# Fitting an antibody to a polar edge of a UPF0235 protein

An exposed strand rich in acids and amides poses a chemical problem: a binder must displace water from polar groups, repay that cost with hydrogen bonds, and still find nonpolar surface to cover. Such a strand, with a nearby helix, forms this site on UPF0235 protein KN64_06720 from Sulfurovaceae.

Target: MFYSIEQENVTIFIKTQPMASKNEWCGCYGASAIKVRVSAPAVEGSANKELIVFIAKSFKVPKSSVMIESGKSSKLKKVTFPLSEKFQAFVKEMNNGECV

Starting antibody Fv: VH: EVQLQESGPSLVKPSQTLSLTCSVTGDSVSLGVWSWIRKFPGNKLEYMGYINNLGKTYYHPSLKSRISITRDTSKNQYYLQLNSVTTEDTATYYCASALRLVWGAGTTVTVSS VL: DIVLTQSPATLSVTPGDSVSLSCRASQSVGRRLHWYQQKSHESPRLLIKYADELVSGIPSRFSGSGSGTDFTLSINSVETEDFGMYFCQQAYNNNSTFGGGTKLEIK

The two are predicted to dock like this:
Amino acid sequence: MFYSIEQENVTIFIKTQPMASKNEWCGCYGASAIKVRVSAPAVEGSANKELIVFIAKSFKVPKSSVMIESGKSSKLKKVTFPLSEKFQAFVKEMNNGECV
Amino acid sequence: EVQLQESGPSLVKPSQTLSLTCSVTGDSVSLGVWSWIRKFPGNKLEYMGYINNLGKTYYHPSLKSRISITRDTSKNQYYLQLNSVTTEDTATYYCASALRLVWGAGTTVTVSS
Amino acid sequence: DIVLTQSPATLSVTPGDSVSLSCRASQSVGRRLHWYQQKSHESPRLLIKYADELVSGIPSRFSGSGSGTDFTLSINSVETEDFGMYFCQQAYNNNSTFGGGTKLEIK
């Protein structure tokens, strides 16, 4: 399971892959994370900024509400944002968030 | 669409355990956040707690010593247990999807000798 | 706990009147405030989610506004089926809370 919800707040575990030609959601990374290709240099602040924008756009949530709670200097990150209908649809498309 | 239905006893004696079942259709209890809410006589609502998509729980601090929320994903059900009830626990009990903001019809439970 | 204070406690109106119901939070809840209608012997019915998002199937005479601490539910031209109780709910944190309600009744 790559996410959890506490009330109306989503926590998602992300493995980032910087230096991609485009931003895109990939499949599971291990048992408990989702892989994301990020169109940004492999410079910590650059990839993090692009990831925040991509999450906000993907799930129709305010950019200021997307927080990297841990792993800012790591490719494995804990990110939080408000629950949205777009996120619900995304999880359903992604095997209900379950990783094999 | 998502539908929730409460079931359980309508009368419970003081000091006993109140046990309720929420049966869910149209969505999986393994997804989202599943809540118990009660409405007291006089129309006061209390959020009792939830079970989330990982099976982790949150309980209202005033109930934390007496409440248990569990689930059975194979039956698509989740449950409320409230121990050591008193007449002050007399209320209408609702299950609800916190994700969909949809409530069950409610079940009235009276705690009386 | 985040306390939600609804006012007035009772609104007595004639069908056709326009009304505003207030919900004030003791601290900011952003836009994570929902409005419900509850008629006698019924479960709560969601009207407005996230402060101002009208739920599909709810009449357009209902609208919501506000953010942070001050929220308003407006009913433009009250209909006879609108009488009943109205509650606000915050879901900003794990300890979700409800307002005390506003009773909308016929004058």
């Amino acid at each position: 399971m790559f996410y959890s919800i506490e009330q109306e707040n989503v926590t998602i575990f992300i493995k980032t892959q910087p230096m991609a030609s485009k931003n895109e959601w990939c499949g599971c990374y291990g048992a408990s994370a989702i892989k994301v290709r990020v169109s940004a240099p492999a410079v910590e602040g650059s990839a993090n900024k692009e990831l925040i924008v991509f999450i906000a756009k993907s799930f129709k949530v305010p950019k200021s509400s997307v927080m990297i709670e841990s792993g800012k200097s790591s490719k494995l990150k804990k990110v939080t944002f408000p629950l949205s209908e777009k996120f619900q649809a995304f999880v359903k498309e992604m095997n209900n968030g379950e990783c094999v | 669409e998502v539908q929730l239905q409460e079931s359980g006893p309508s009368l419970v004696k003081p000091s006993q355990t109140l046990s309720l079942t929420c049966s869910v259709t149209g969505d999986s209890v393994s997804l989202g956040v599943w809540s118990w809410i009660r409405k007291f006589p006089g129309n006061k609502l209390e959020y009792m707690g939830y079970i989330n998509n990982l099976g982790k729980t949150y309980y209202h601090p005033s109930l934390k010593s007496r409440i248990s929320i569990t689930r059975d994903t194979s039956k698509n059900q989740y449950y409320l247990q409230l121990n050591s009830v008193t007449t002050e626990d007399t209320a209408t009990y609702y299950c609800a999807s916190a994700l969909r903001l949809v409530w069950g019809a409610g079940t009235t439970v009276t705690v009386s000798s | 706990d985040i306390v939600l204070t609804q006012s007035p406690a009772t609104l007595s109106v004639t069908p056709g009147d326009s009304v505003s119901l207030s919900c004030r939070a003791s601290q900011s809840v952003g836009r994570r405030l929902h409005w419900y209608q509850q008629k006698s012997h019924e479960s709560p019915r969601l009207l407005i989610k996230y402060a101002d998002e009208l739920v599909s199937g709810i009449p357009s005479r209902f609208s919501g506004s506000g953010s942070g601490t001050d929220f308003t539910l407006s009913i433009n031209s009250v209909e006879t089926e609108d009488f009943g109780m109205y509650f606000c709910q915050q879901a900003y944190n794990n300890n979700s809370t409800f307002g005390g309600g506003t009773k909308l009744e016929i004058k």

All structures and all gains or losses in binding are computational predictions, unconfirmed by experiment. H: and L: mark the binder's heavy and light chains, each numbered sequentially; unprefixed residues belong to the target. Each step modifies the reference, the best design so far, and is compared with it. Substitutions carry forward only when a variant becomes the reference.

## Step 1

H:Y50K/H:L99E/L:Y50F is inferior by the score. The binder docks differently: H:50 leaves E6 and Q7 for the V100 backbone, H:99 leaves L83 and Q88 for G30, A31 and V100, and L:50 loses its faint contacts. Charging two packing residues may destabilize the original pose.

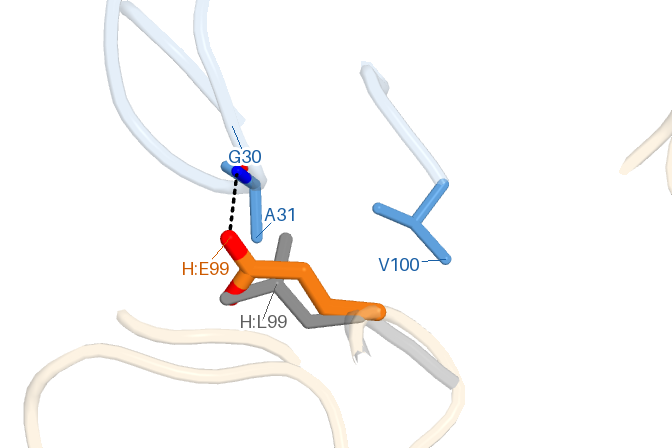
H:L99E near G30, A31 and V100, with the old binder overlaid on the new pose (old side chain gray, new orange, target blue). Dashes in these pictures mark polar contacts in a single prediction; only those that persist from model to model count as bonds in the text.

## Step 2

H:S30Y/L:R32W/L:A91Y proves far inferior by the score and yields no reliable docking. Originally, L:R32 hydrogen-bonds to N9 and L:A91 sits against Q7 and E8. Three large rings may crowd the interface, though none can be singled out.

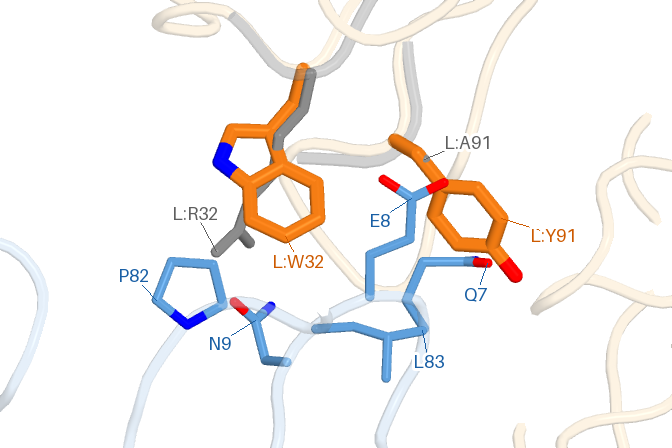
L:R32W and L:A91Y overlaid on the earlier pose, near Q7, E8, N9 and P82.

## Step 3

By the score, H:N53H in CDR-H2 is inferior. The asparagine amide bonds to the backbone of Y3 and I5, whereas histidine lies against L83 and Q88 in a shifted pose. That packing apparently fails to repay the lost bonds.

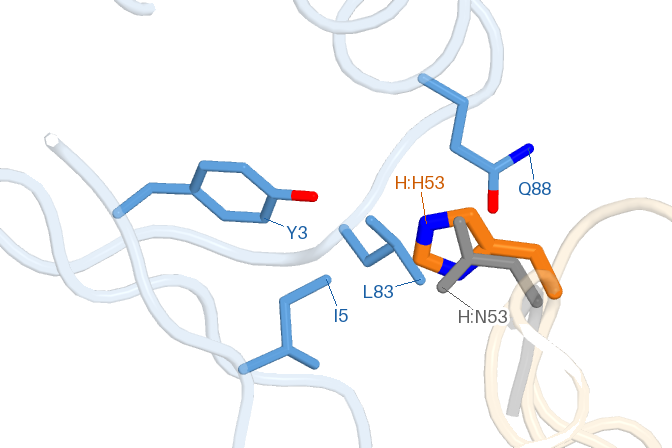
H:N53H with Y3, I5, L83 and Q88, the old binder overlaid on the new pose.

## Step 4

H:L31T leaves the score essentially unchanged. Both side chains rest against N96, suggesting that this CDR-H1 contact does not require leucine here.

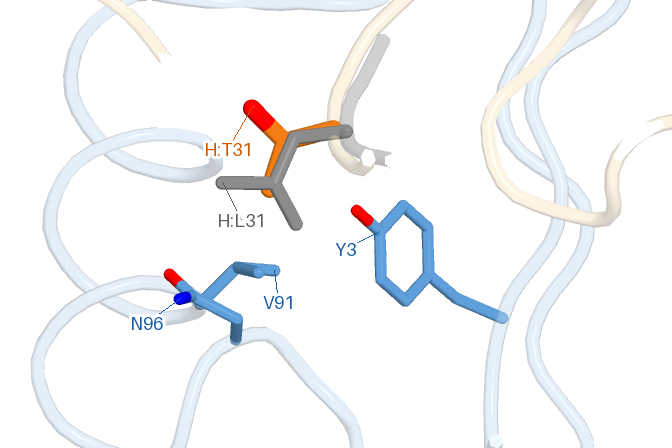
H:L31T beside Y3, V91 and N96.

## Step 5

The score is level for H:Y50F. Phenylalanine covers E6 and Q7 as tyrosine does, so the hydroxyl seems dispensable.

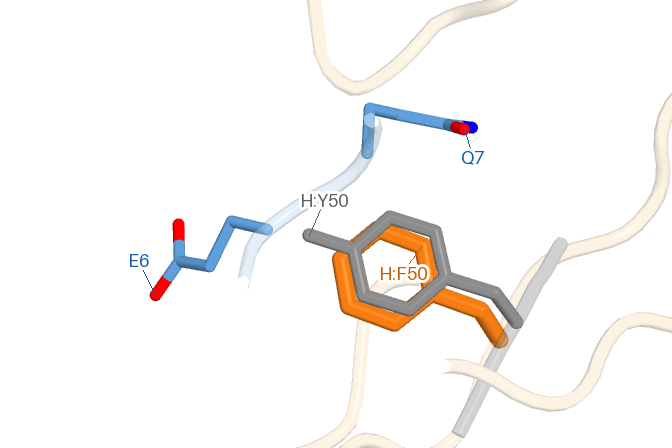
H:Y50F beside E6 and Q7.

## Step 6

H:N53F is superior by the score and becomes the reference. The pose shifts, exchanging the asparagine's backbone bonds for ring contacts with I5, L83, Q88 and K92, while H:G32 gains a backbone bond to Q88. Larger and less polar than histidine, phenylalanine plausibly buries enough surface to pay for the exchange.

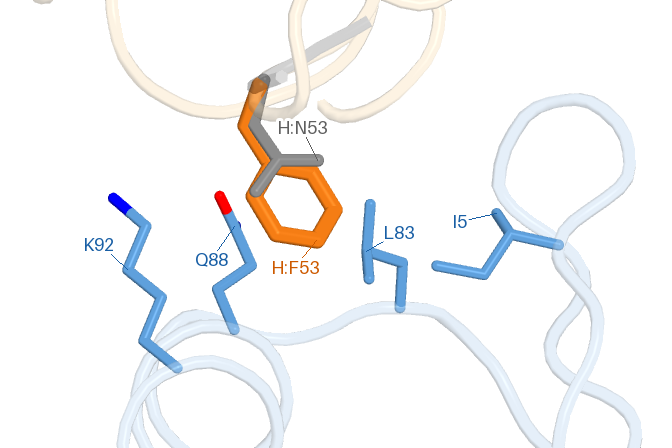
H:N53F with I5, L83, Q88 and K92, the old binder overlaid on the new pose.

## Step 7

H:G32F ties with the reference. The backbone bond to Q88 survives and the ring adds packing on E85 and Q88, but the H:R100 salt bridge to E85 disappears. These effects may cancel.

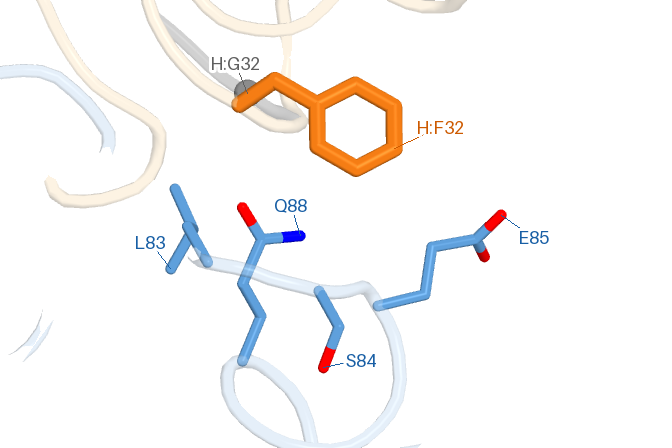
H:G32F beside L83, E85 and Q88.

## Step 8

With H:L54P/H:A98P/L:Y92W, the design is far inferior by the score. H:54 loses its marginal contacts, H:98 still only grazes Q7 and E8, and L:92 gives up a backbone bond to N9. The prolines may also distort CDR-H2 and CDR-H3.

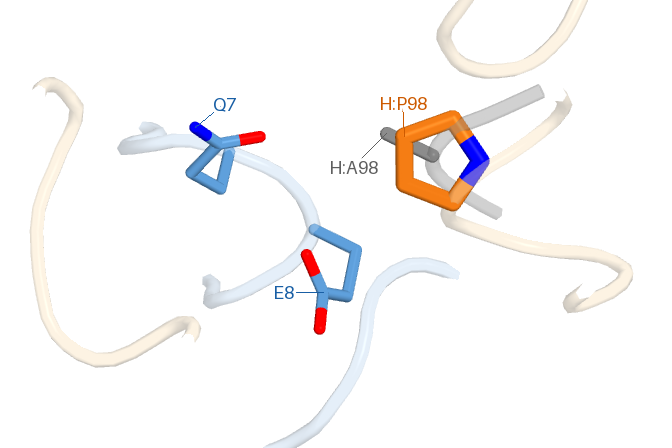
H:A98P beside Q7 and E8.

## Step 9

H:L54D alone is far inferior by the score. Leucine only brushes Y3 and N96, and aspartate gains a hydrogen bond to Y3, so contacts do not explain the loss. Stripping water from a carboxylate may cost more than one bond returns.

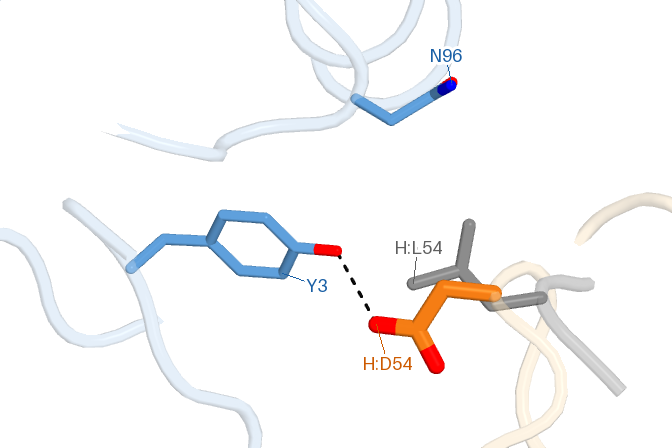
H:L54D beside Y3 and N96.

## Step 10

The score rates H:L31E/H:Y50W/L:N94I far inferior. H:31 trades packing on Q88 for a negative charge near E85. H:50 and L:94 still pack on the strand but lose their hydrogen bonds to it. Repulsion and unpaired polar groups could both contribute.

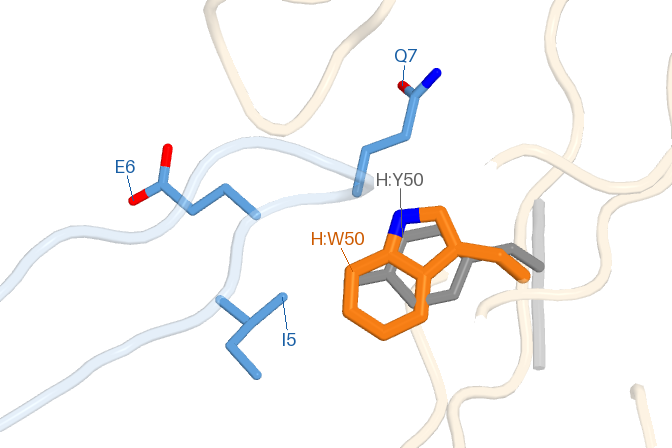
H:Y50W beside I5, E6 and Q7.

## Step 11

H:V33L/H:F53N/L:A91V is superior by the score and replaces the reference. The pose shifts again, and the restored asparagine regains the Y3 and I5 backbone. H:L33 now packs on I5 and E6, and L:V91 on Q7 and E8, where their predecessors made only glancing contact. Since asparagine alone is inferior to phenylalanine (step 6), one or both enlarged side chains probably supply the gain.

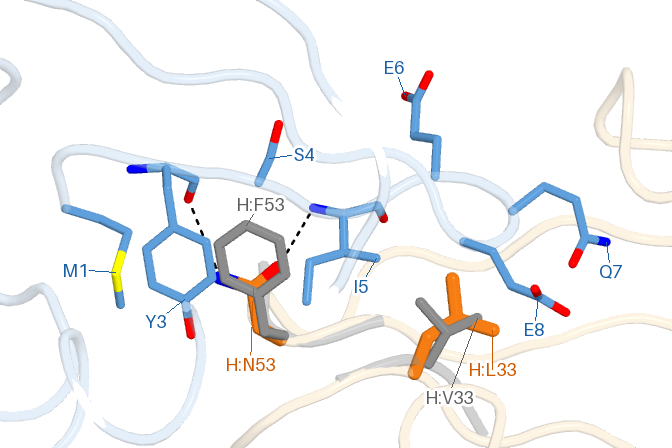
H:F53N and H:V33L along Y3 to E8, the old binder overlaid on the new pose.

## Step 12

H:L33S/H:N52D/L:N93S comes out inferior by the score. H:S33 bonds to the Q7 backbone but surrenders the leucine's packing. H:D52 loses the bond to the I5 backbone, perhaps because a carboxylate cannot donate one as an amide can. L:93 remains peripheral.

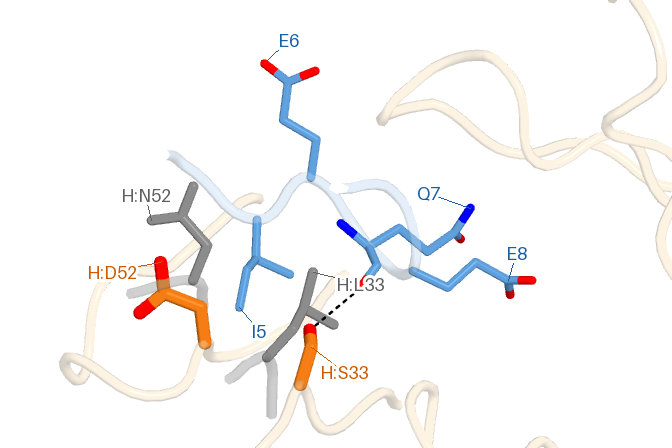
H:L33S and H:N52D beside I5, E6, Q7 and E8.

## Step 13

L:D52T, in CDR-L2, gives a design inferior by the score. Neither side chain steadily touches the target, and L:R32 even gains contacts with N9, leaving the decline unexplained.

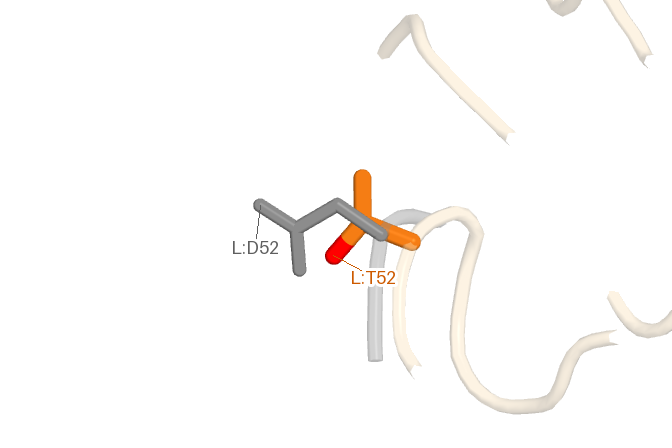
L:D52T, with no target residue close enough to draw.

## Step 14

Superior by the score, H:R100G/L:R31N/L:L54R becomes the reference. Glycine in CDR-H3 forfeits the arginine's salt bridge to E85, and neither light-chain position makes steady contact before or after. Meanwhile, H:L31 leaves N96 to pack on N95 and V100 and bond through its backbone to Y3. Removing the bulky arginine may allow better seating, but its effect is not isolated.

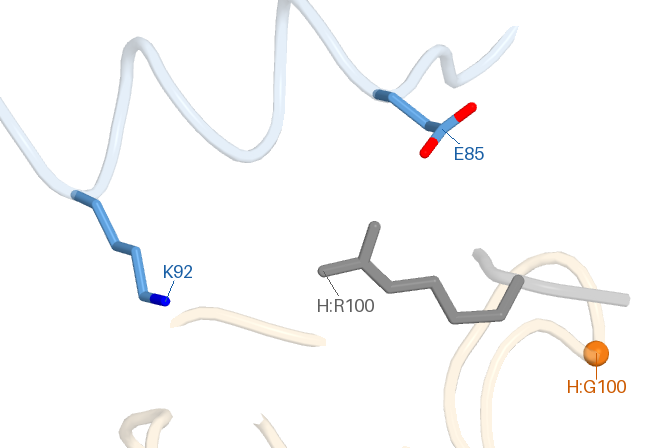
H:R100G with E85 and K92.

## Step 15

H:L33F is inferior by the score. The ring keeps I5 and Q7 but exchanges E6 for E8, and H:L31 slips back to N96, losing its new contacts. Phenylalanine may be too bulky here.

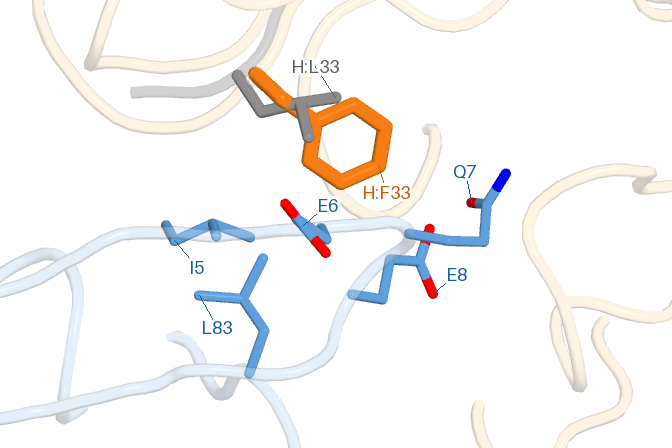
H:L33F beside I5, E6, Q7, E8 and L83.

## Step 16

For H:D27G/H:L31A/L:R32Y, the score is inferior. Shortening the two CDR-H1 residues removes their packing on K92, N95 and V100. Tyrosine loses the arginine's bonds to N9 and the E8 backbone, and L:H34 also releases E8. Both ends of the interface appear to loosen.

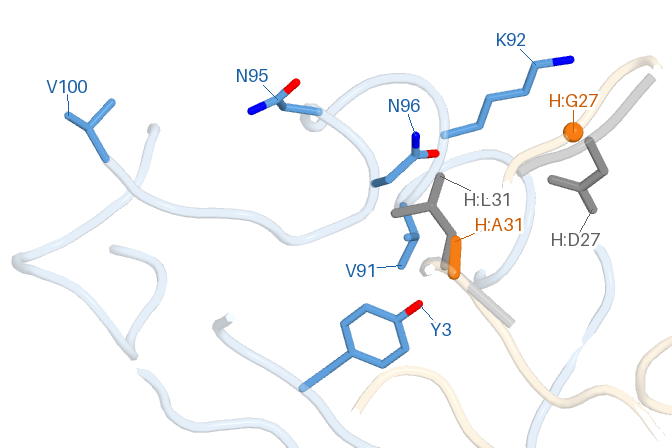
H:L31A and H:D27G near Y3, K92, N95, N96 and V100.

## Step 17

H:G26T/H:S30F/H:N53D is far inferior by the score. All three positions lose steady contact, including the H:G26 backbone bond to K92 and the H:N53 bonds to Y3 and I5. Aspartate lacks both asparagine's donor and phenylalanine's nonpolar surface, making it a plausible contributor.

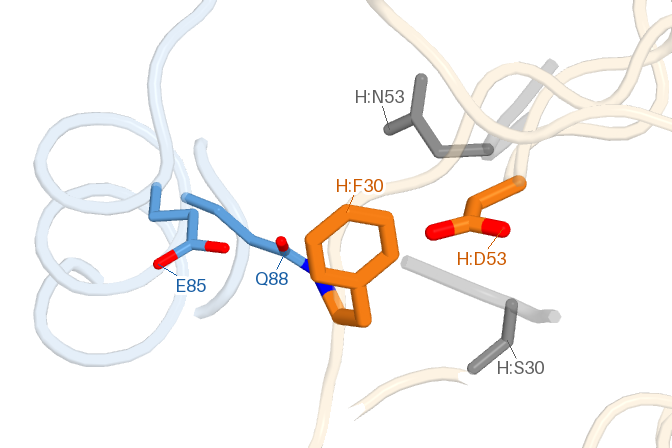
H:N53D and H:S30F with E85 and Q88, the old binder overlaid on the new pose.

## Step 18

L:Y50V is comparable to the reference by the score. Valine abandons the tyrosine's packing on P82 and its bond to the L83 backbone, and the H:K56 salt bridge to E6 also lapses. These contacts evidently add little to predicted binding.

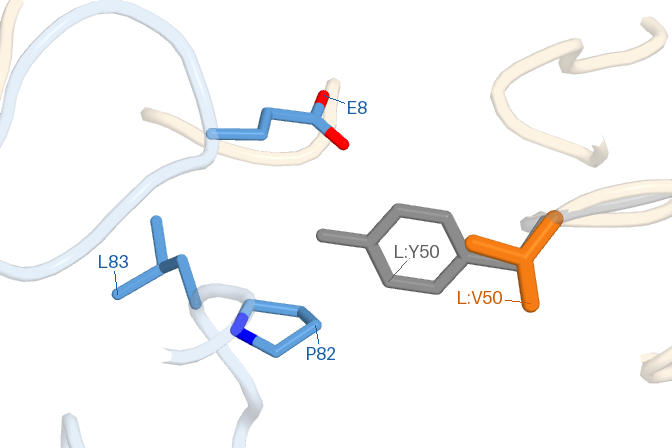
L:Y50V near E8, P82 and L83.

## What the target wants

The best design is that of step 14, far superior to the start by the score and with a confidently predicted interface. It retains H:V33L/H:R100G/L:R31N/L:A91V/L:L54R.

Final design: VH: EVQLQESGPSLVKPSQTLSLTCSVTGDSVSLGLWSWIRKFPGNKLEYMGYINNLGKTYYHPSLKSRISITRDTSKNQYYLQLNSVTTEDTATYYCASALGLVWGAGTTVTVSS VL: DIVLTQSPATLSVTPGDSVSLSCRASQSVGNRLHWYQQKSHESPRLLIKYADERVSGIPSRFSGSGSGTDFTLSINSVETEDFGMYFCQQVYNNNSTFGGGTKLEIK

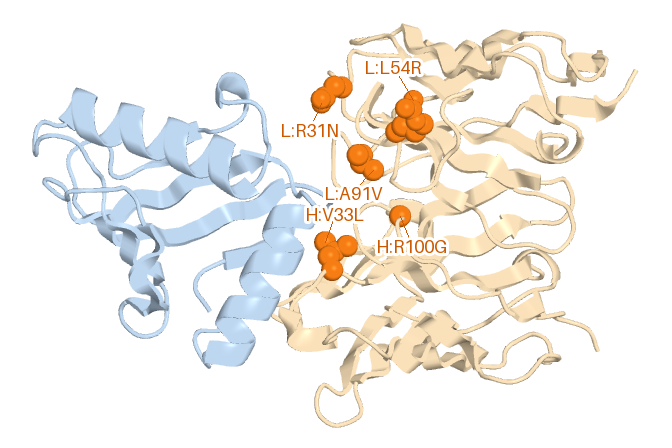
The final complex, with the target pale blue, the binder pale orange and side chains that differ from the start as orange spheres.

The predictions favor following the target from Y3 to N9 with hydrogen bonds and moderate nonpolar packing. Asparagines at H:52 and H:53 pair with the exposed backbone, although phenylalanine at H:53 supports an alternative pose. Leucine suits H:33, valine fits L:91, and tyrosine or phenylalanine at H:50 covers E6 and Q7. L:R32, L:H34 and L:N94 supply polar partners for Q7, E8 and N9.

Around the helix, the favored arrangement places H:L31 against K92, N95 and V100, and H:L99 against E8, L83 and S84. L:K49 pairs with E85, so a second positive charge at H:100 appears unnecessary.

The predictions disfavor aspartate at H:54, histidine at H:53, phenylalanine at H:33 and, for unclear reasons, threonine at L:52. Combined substitutions give weaker warnings against acids at H:31, H:52, H:53 and H:99, prolines in the loops, and large rings at L:32 and L:91. An added contact seems to help only when it outweighs the bonds and packing it displaces.